Interviewer: A lone phenylalanine sits among the lysines and arginines of this site. It belongs to a VanZ-like domain-containing protein from unclassified Candidatus Omnitrophota, and our binder is a nanobody, numbered sequentially.

The target sequence, possibly a single domain, is MNMPKFIRFWFPVGIYSGIIFYASSLQGVDIPVHVGNADKLVHLIEYIPFGFLVARAFSSTDNLFCKKNFMILSIICSFLYGVSDEYHQLFVIGRDASVLDILADTFGGFFGVLVFSLIKRGL

The starting nanobody is QVQLQESGGGLVQAGGSLRLSCAVSGIDSYLYDMYWYRQAPGKQRELVAIITDKGGTIYADSAKGRFTISRDNTKNTVYLQMDNLKPEDTAVYYCNADREYYGYWGQGTQVTVSS

This is the structural model for those sequences.
């Protein structure tokens, strides 16, 4: 029995979103880095798979609007999840929230969407 | 073994028409989203049209109003009707069947539109 399209493509998004949430929940995880941008790089890299998976899910939907516009919708989803993740960090002891983290999340998502798009076109 | 074979390409004058065919074997094309892409020399491969497994169609802006994608399930064949062709439509056209993580590609058919 084939799983419904929705579950096949959105379940991995849910799993990875949970991983991001779990990582954001860790108190004061020591990163031995004194470069002011190391945490931004972590945010960017973290969101690459998120953007990729969301793009895959939108590109596979039966909804023609979502399928046609999968790239922009996926970038928007990366932004919105990044905002929600930063809001969540306000309630985690030892964690800060930052607009720059949201920007890094969004750029990471964008790069993941771009990678998916290139793979889908056979490049 | 799955094969997608494009045909129907060739040389045509601007304003003319061509009908591309993608003959599918080894799978039932109606179970897949079927794509037409094209790649001009020195350029990236770009989407032209999609026909979904539900029969919905999507066109790139460059193709809208001039190209029509269709499917004949009895012949397991996908078509791209190209009308009012322009020199910028000159490219190798590829058929693609896509489902989940993997897809099948044809070898491509050359379309050349002379001015």
């Amino acid at each position: 029995m084939n799983m419904p399209k929705f579950i096949r493509f959105w379940f991995p998004v849910g799993i990875y979103s949970g991983i991001i949430f779990y990582a954001s929940s860790l108190q004061g995880v020591d990163i031995p880095v004194h470069v002011g941008n190391a945490d931004k790089l972590v945010h960017l890299i973290e969101y690459i798979p998120f953007g990729f998976l969301v793009a895959r899910a939108f590109s596979s939907t039966d909804n023609l609007f979502c399928k046609k516009n999968f790239m922009i919708l996926s970038i928007i989803c990366s932004f919105l999840y990044g905002v929600s993740d930063e809001y969540h960090q306000l309630f985690v002891i030892g964690r800060d929230a930052s607009v720059l983290d949201i920007l890094a999340d969004t750029f990471g998502g964008f790069f993941g969407v771009l990678v998916f798009s290139l793979i889908k076109r056979g490049l | 073994q799955v094969q997608l074979q494009e045909s129907g390409g060739g040389l045509v004058q601007a304003g003319g028409s061509l009908r591309l065919s993608c003959a599918v074997s080894g799978i039932d094309s109606y179970l897949y989203d079927m794509y037409w892409y094209r790649q001009a020399p020195g350029k990236q491969r770009e989407l032209v049209a999609i026909i979904t497994d539900k029969g919905g169609t999507i066109y790139a802006d460059s193709a809208k109003g001039r190209f029509t994608i269709s499917r004949d399930n009895t012949k397991n064949t996908v078509y791209l009707q190209m009308d009012n062709l322009k020199p910028e439509d000159t490219a190798v056209y590829y058929c693609n069947a896509d489902r989940e993580y993997y897809g099948y590609w044809g070898q491509g058919t050359q379309v050349t539109v002379s001015s």

How should we read the results?

Designer: Every structure and outcome is computed, with no experimental confirmation. Each candidate is compared with the reference, the best design so far. Swaps are always in the nanobody, and the residues they touch are the target's.

Interviewer: We begin with Y35->L, G56->W, T57->L and E100->Y. In CDR1, Y35 hydrogen-bonds to K120. G56 and T57 in CDR2 graze L64, while E100 in CDR3 forms a salt bridge with R8 and rests on F9, that phenylalanine.

Designer: Predicted binding is greatly reduced, and no reliable pose emerges. Removing both a hydroxyl and an acid facing basic residues may be the cost.

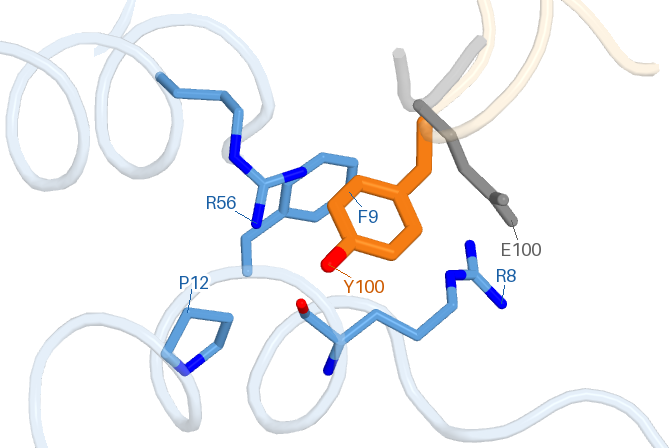
E100->Y is overlaid on the reference pose near R8, F9 and R56, with the old side chain gray, the new orange and target residues blue. Here and below, any dashes link polar atoms that lie close in one sampled model; the description keeps to bonds found in a majority of the models.

Interviewer: What about T52->V and Y59->I in CDR2? T52 lies against K67, and Y59 brushes K68.

Designer: This candidate scores far below the reference. V52 touches L64 as well as K67, I59 has no lasting contact, and the nanobody's framework D61 pairs with K68. Those contacts don't explain the drop.

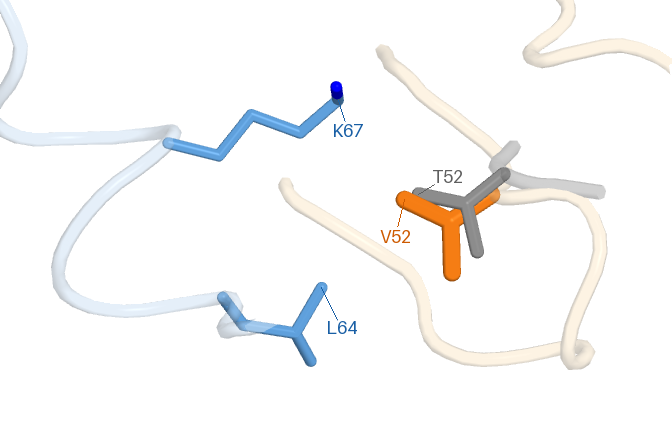
T52->V is shown beside L64 and K67.

Interviewer: Suppose T52->S shrinks that neighbor of K67, while Y101->K replaces the CDR3 ring lying on R56?

Designer: It is a much poorer predicted binder, with no dependable placement. Lysine beside R56 could be repelled, though serine also gives up a methyl group for packing.

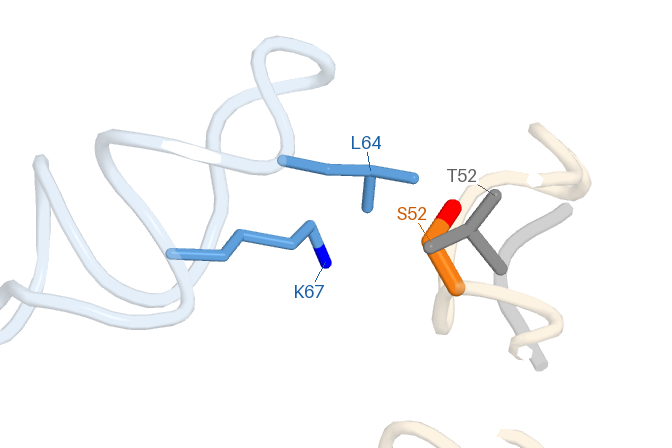
T52->S is shown near L64 and K67.

Interviewer: Next come T57->Y, D98->P, R99->M and Y101->R. T57 skims L64. In CDR3, D98 bridges to K120, R99 has no regular partner, and Y101 meets R56.

Designer: That scores far lower, and the pose is uncertain. Proline removes an acid and constrains the loop, while arginine would face another arginine. Either could hurt.

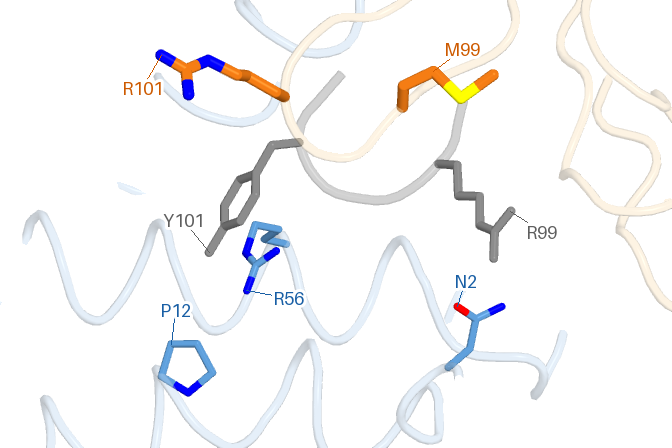
Y101->R and R99->M are overlaid on the reference pose near N2, P12 and R56.

Interviewer: And K54->R, I58->W, R99->Y and Y101->E? In CDR2, K54 pairs with D62, and I58 nestles among L64, K67 and K68. R99 is free, and Y101 touches R56.

Designer: Predicted binding falls sharply, without a convincing pose. Tryptophan may crowd the isoleucine's space, but four simultaneous swaps leave the cause open.

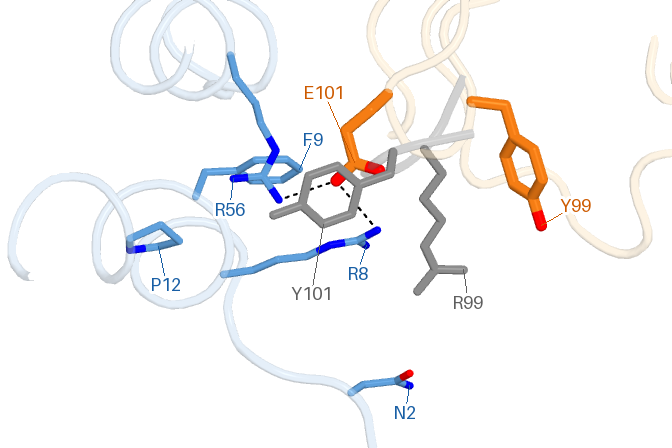
Y101->E and R99->Y are shown with R8, F9 and R56.

Interviewer: Take Y35->I, I50->L, K54->R and Y101->I. The old residues contact K120, K67, D62 and R56 respectively, with I50 sitting in CDR2.

Designer: The candidate scores well below the reference and has no settled pose. Isoleucine cannot make Y35's hydrogen bond, which is one plausible loss.

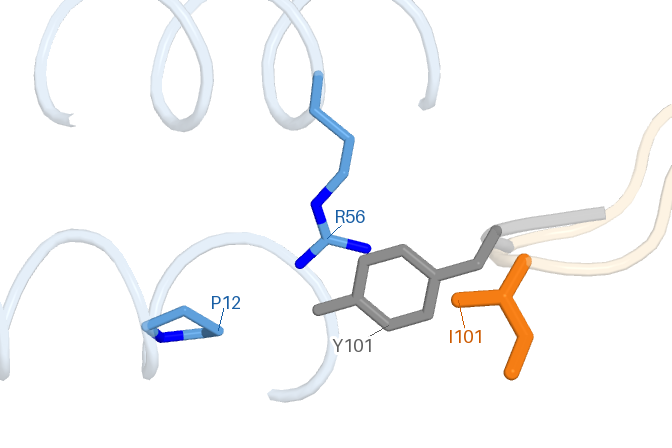
Y101->I is overlaid on the reference pose near P12 and R56.

Interviewer: How about Y59->Q with Y101->E, where the tyrosines graze K68 and rest on R56?

Designer: Predicted binding is improved, and this becomes the reference. E101 forms a salt bridge with R56 and packs against both it and F9, although E100 now only packs against R8 and F9. Q59 still just brushes K68. In the nanobody's framework, D61 pairs with K68, and its own K64 no longer sits near that like charge. Better charge matching probably helps, but neither swap is tested alone.

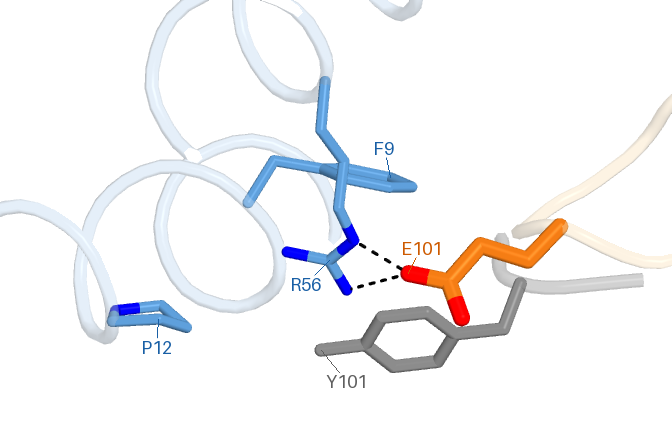
Y101->E is shown with F9, P12 and R56.

Interviewer: From there, what do I58->Y and E100->W do? I58 touches L64, K67 and K68, and E100 lies on R8 and F9.

Designer: They make a far poorer predicted binder. Y58 retains only K68, while the nanobody's T52 picks up L64. W100 spreads over K5, R8 and F9. That extra packing may not repay the loss of an acid in such basic surroundings.

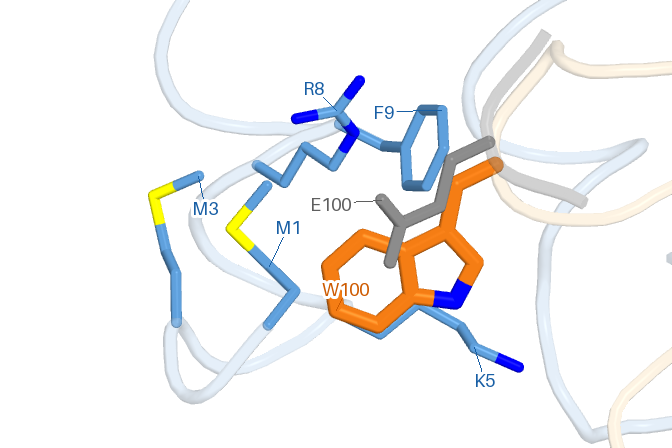
E100->W is shown with K5, R8 and F9.

Interviewer: Consider I58->L, among L64, K67 and K68, with D98->E at the salt bridge to K120.

Designer: Predicted binding is heavily reduced, and the nanobody cannot be placed reliably. Both swaps preserve chemical character, so branching or reach may matter at one or both positions.

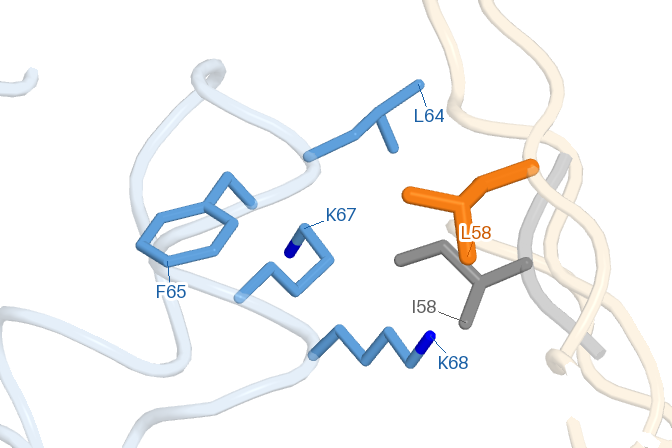
I58->L is shown with L64, F65, K67 and K68.

Interviewer: Then E100->D and E101->Y? E100 touches R8 and F9, while E101 touches F9 and bridges to R56.

Designer: This scores below the reference. D100 pairs with R8 and stays on F9. Y101 packs against F9 and R56 but has no charge to offer. The missing bridge is the likely cost, suggesting that glutamate contributed to the earlier gain.

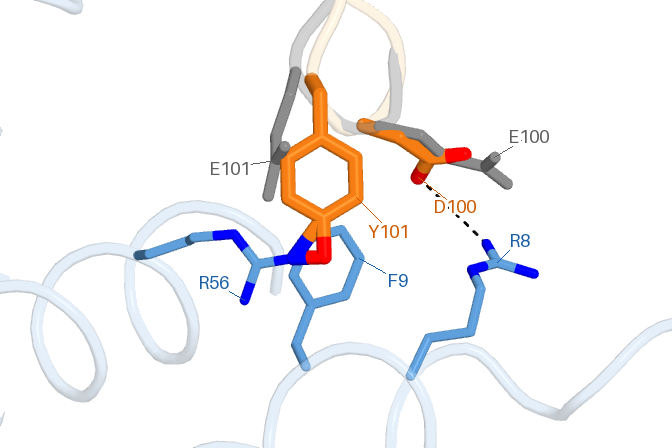
E101->Y and E100->D are shown with R8, F9 and R56.

Interviewer: What happens with G56->P, I58->Y, D98->K and E100->D? G56 grazes L64, I58 sits by L64, K67 and K68, D98 pairs with K120, and E100 meets R8 and F9.

Designer: Predicted binding drops steeply, leaving no trustworthy pose. Lysine at 98 would turn attraction to K120 into repulsion, and proline might strain CDR2.

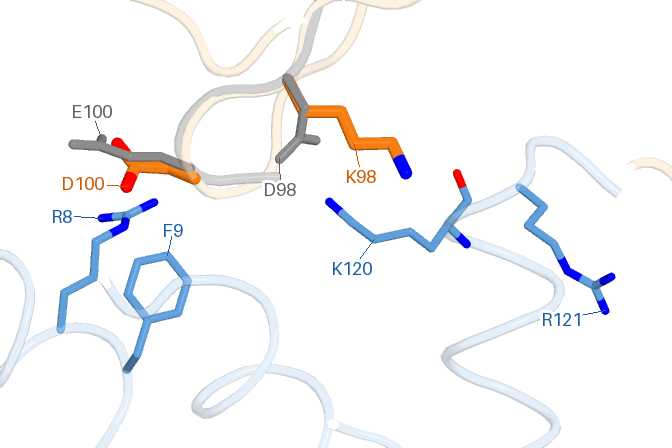
E100->D and D98->K are overlaid on the reference pose near R8, F9, K120 and R121.

Interviewer: Now D33->F, Y35->R, I50->V and D98->I. D33 in CDR1 bridges to K67, which I50 also touches. Y35 and D98 both hold K120.

Designer: It's a much poorer predicted binder, with its position unresolved. Two acids disappear and a positive charge arrives, presumably a bad trade opposite these lysines.

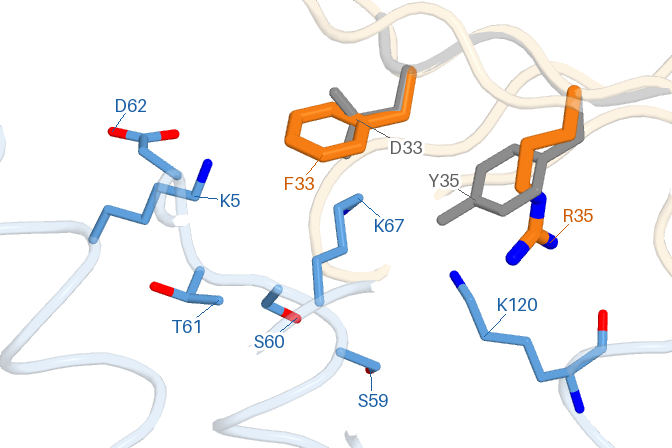
Y35->R and D33->F are overlaid on the reference pose near D62, K67 and K120.

Interviewer: And D28->T, I58->K, E100->D and E101->Y? D28 in CDR1 has no stable contact. I58 meets L64, K67 and K68, and the glutamates cover R8, F9 and R56.

Designer: The result scores far below the reference, with no clear pose. The CDR3 pair alone costs less, so the other swaps seem to add harm, perhaps by placing lysine beside K67 and K68.

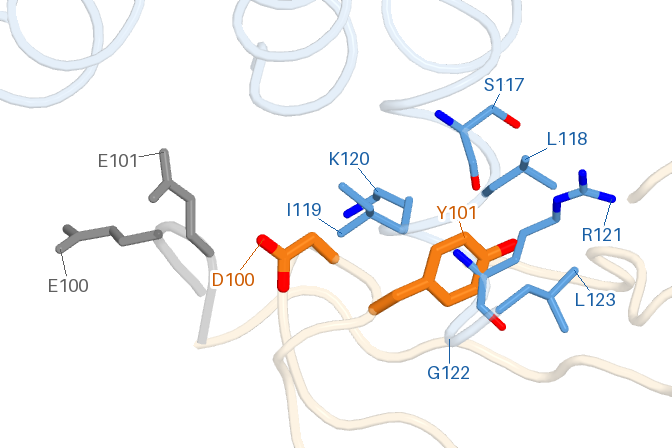
E100->D and E101->Y are overlaid on the reference pose, with target residues S117 through L123 drawn.

Interviewer: How do G56->L, I58->Y, D98->Y and E100->D fare? The old residues lie by L64, the L64 to K68 patch, K120, and R8 and F9, respectively.

Designer: Predicted binding is much weaker, and the pose is doubtful. Losing the bridge to K120 or adding bulk near L64 could account for it.

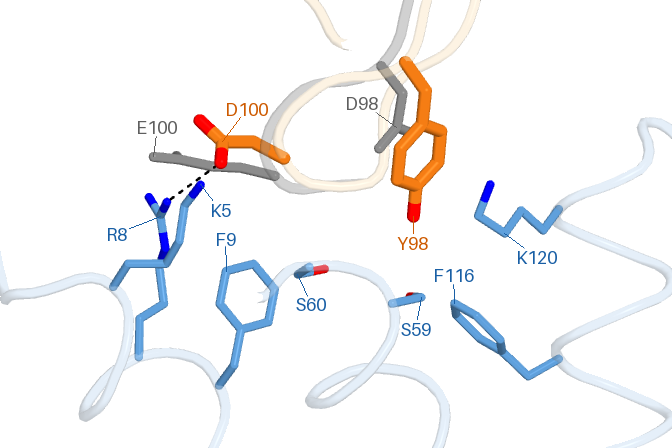
E100->D and D98->Y are shown with K5, R8, F9 and K120.

Interviewer: What of D33->Q, I58->Y, E100->D and E101->Y? D33 and E101 bridge to K67 and R56. I58 touches L64, K67 and K68, and E100 touches R8 and F9.

Designer: Together they score far lower, with no credible pose. Glutamine is polar but neutral, and tyrosine is uncharged too, so neither can preserve those bridges. That may be the problem.

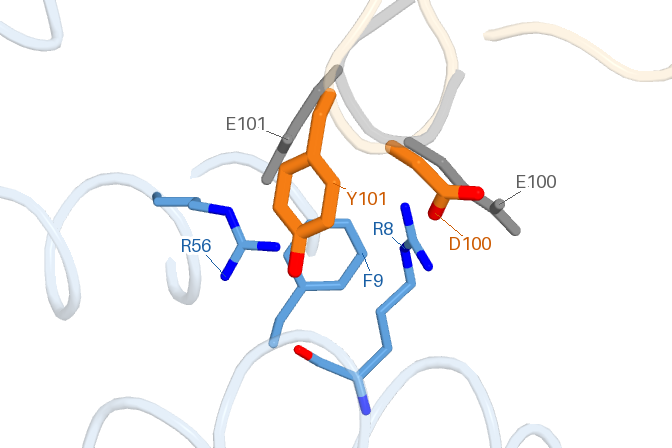
E101->Y and E100->D are overlaid on the reference pose near R8, F9 and R56.

Interviewer: Take D53->R, T57->H, I58->V and E100->D. D53 in CDR2 sits near the like-charged D62, and T57 skims L64. I58 touches L64, K67 and K68, and E100 lies on R8 and F9.

Designer: This is a better predicted binder, so all four swaps carry forward. D100 bridges to K5, makes a backbone hydrogen bond with R8 and stays on F9. V58 keeps only K68, the nanobody's T52 reaches L64, and H57 still skims it. R53 removes the pairing of like charges with D62 but creates another with K5. The contacts at 100 may help, though D100 also appears in poorer candidates and no swap is isolated.

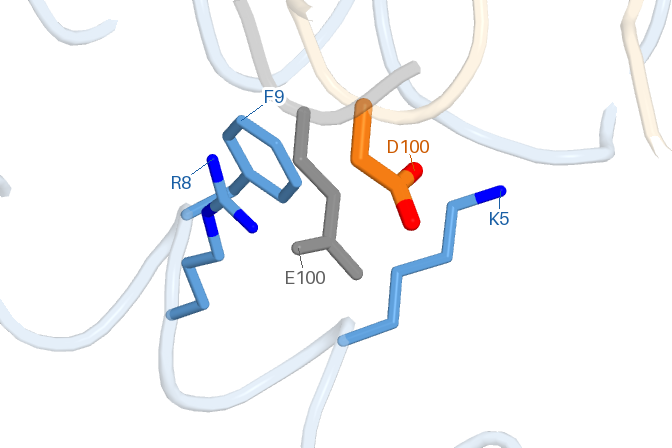
E100->D is shown with K5, R8 and F9.

Interviewer: And I50->Q, K54->N, D98->E and D100->A? I50 rests on K67, K54 pairs with D62, and D98 with K120. D100 engages K5, R8 and F9.

Designer: Predicted binding is greatly reduced, and no firm pose remains. Asparagine and alanine each forfeit a salt bridge, a likely penalty.

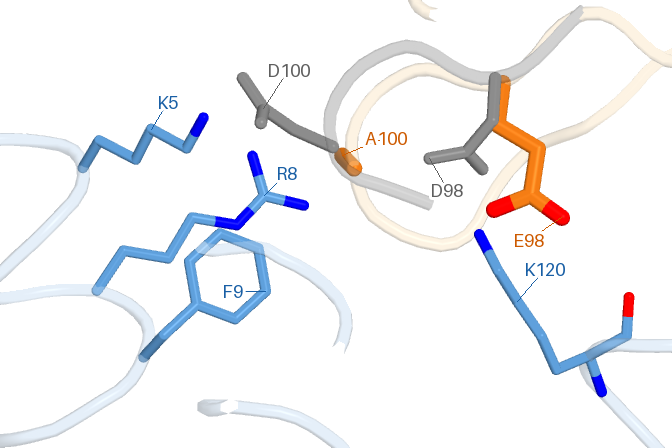
D100->A and D98->E are overlaid on the reference pose near K5, R8, F9 and K120.

Interviewer: Which design comes out best overall?

Designer: The one carrying D53->R, T57->H, I58->V, Y59->Q, E100->D and Y101->E. It scores far above the start, with a confidently predicted interface.

Its sequence is QVQLQESGGGLVQAGGSLRLSCAVSGIDSYLYDMYWYRQAPGKQRELVAIITRKGGHVQADSAKGRFTISRDNTKNTVYLQMDNLKPEDTAVYYCNADRDEYGYWGQGTQVTVSS

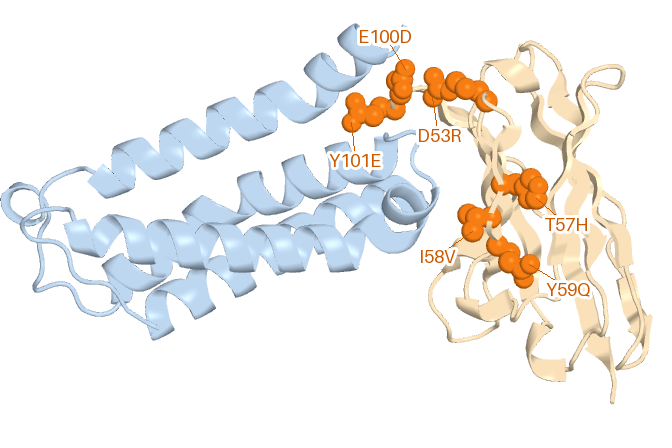
The whole final complex has the target in pale blue, the binder in pale orange and the changed side chains as orange spheres.

Interviewer: So what does this target want?

Designer: The predictions favor acids placed against its basic residues: the nanobody's D33 at K67, D61 at K68, D98 at K120, D100 at K5, and E101 at R56 and, in the final model, R8. The last two acids also flank F9. In return, the nanobody's K54 meets the target's D62.

Around those pairs, they favor keeping Y35's hydroxyl at K120 and compact side chains, I50, T52 and V58, against L64, K67 and K68. Framework residues Y37, Q44, R45 and W105 hold the target's tail from R121 to L123.

Most swaps come in groups, so the warnings are tentative. The predictions disfavor removing the bridging acids, putting positive charge at 35, 58, 98 or 101, and adding bulk at 56 or 58. Even lengthening D98 to glutamate appears only in much poorer candidates.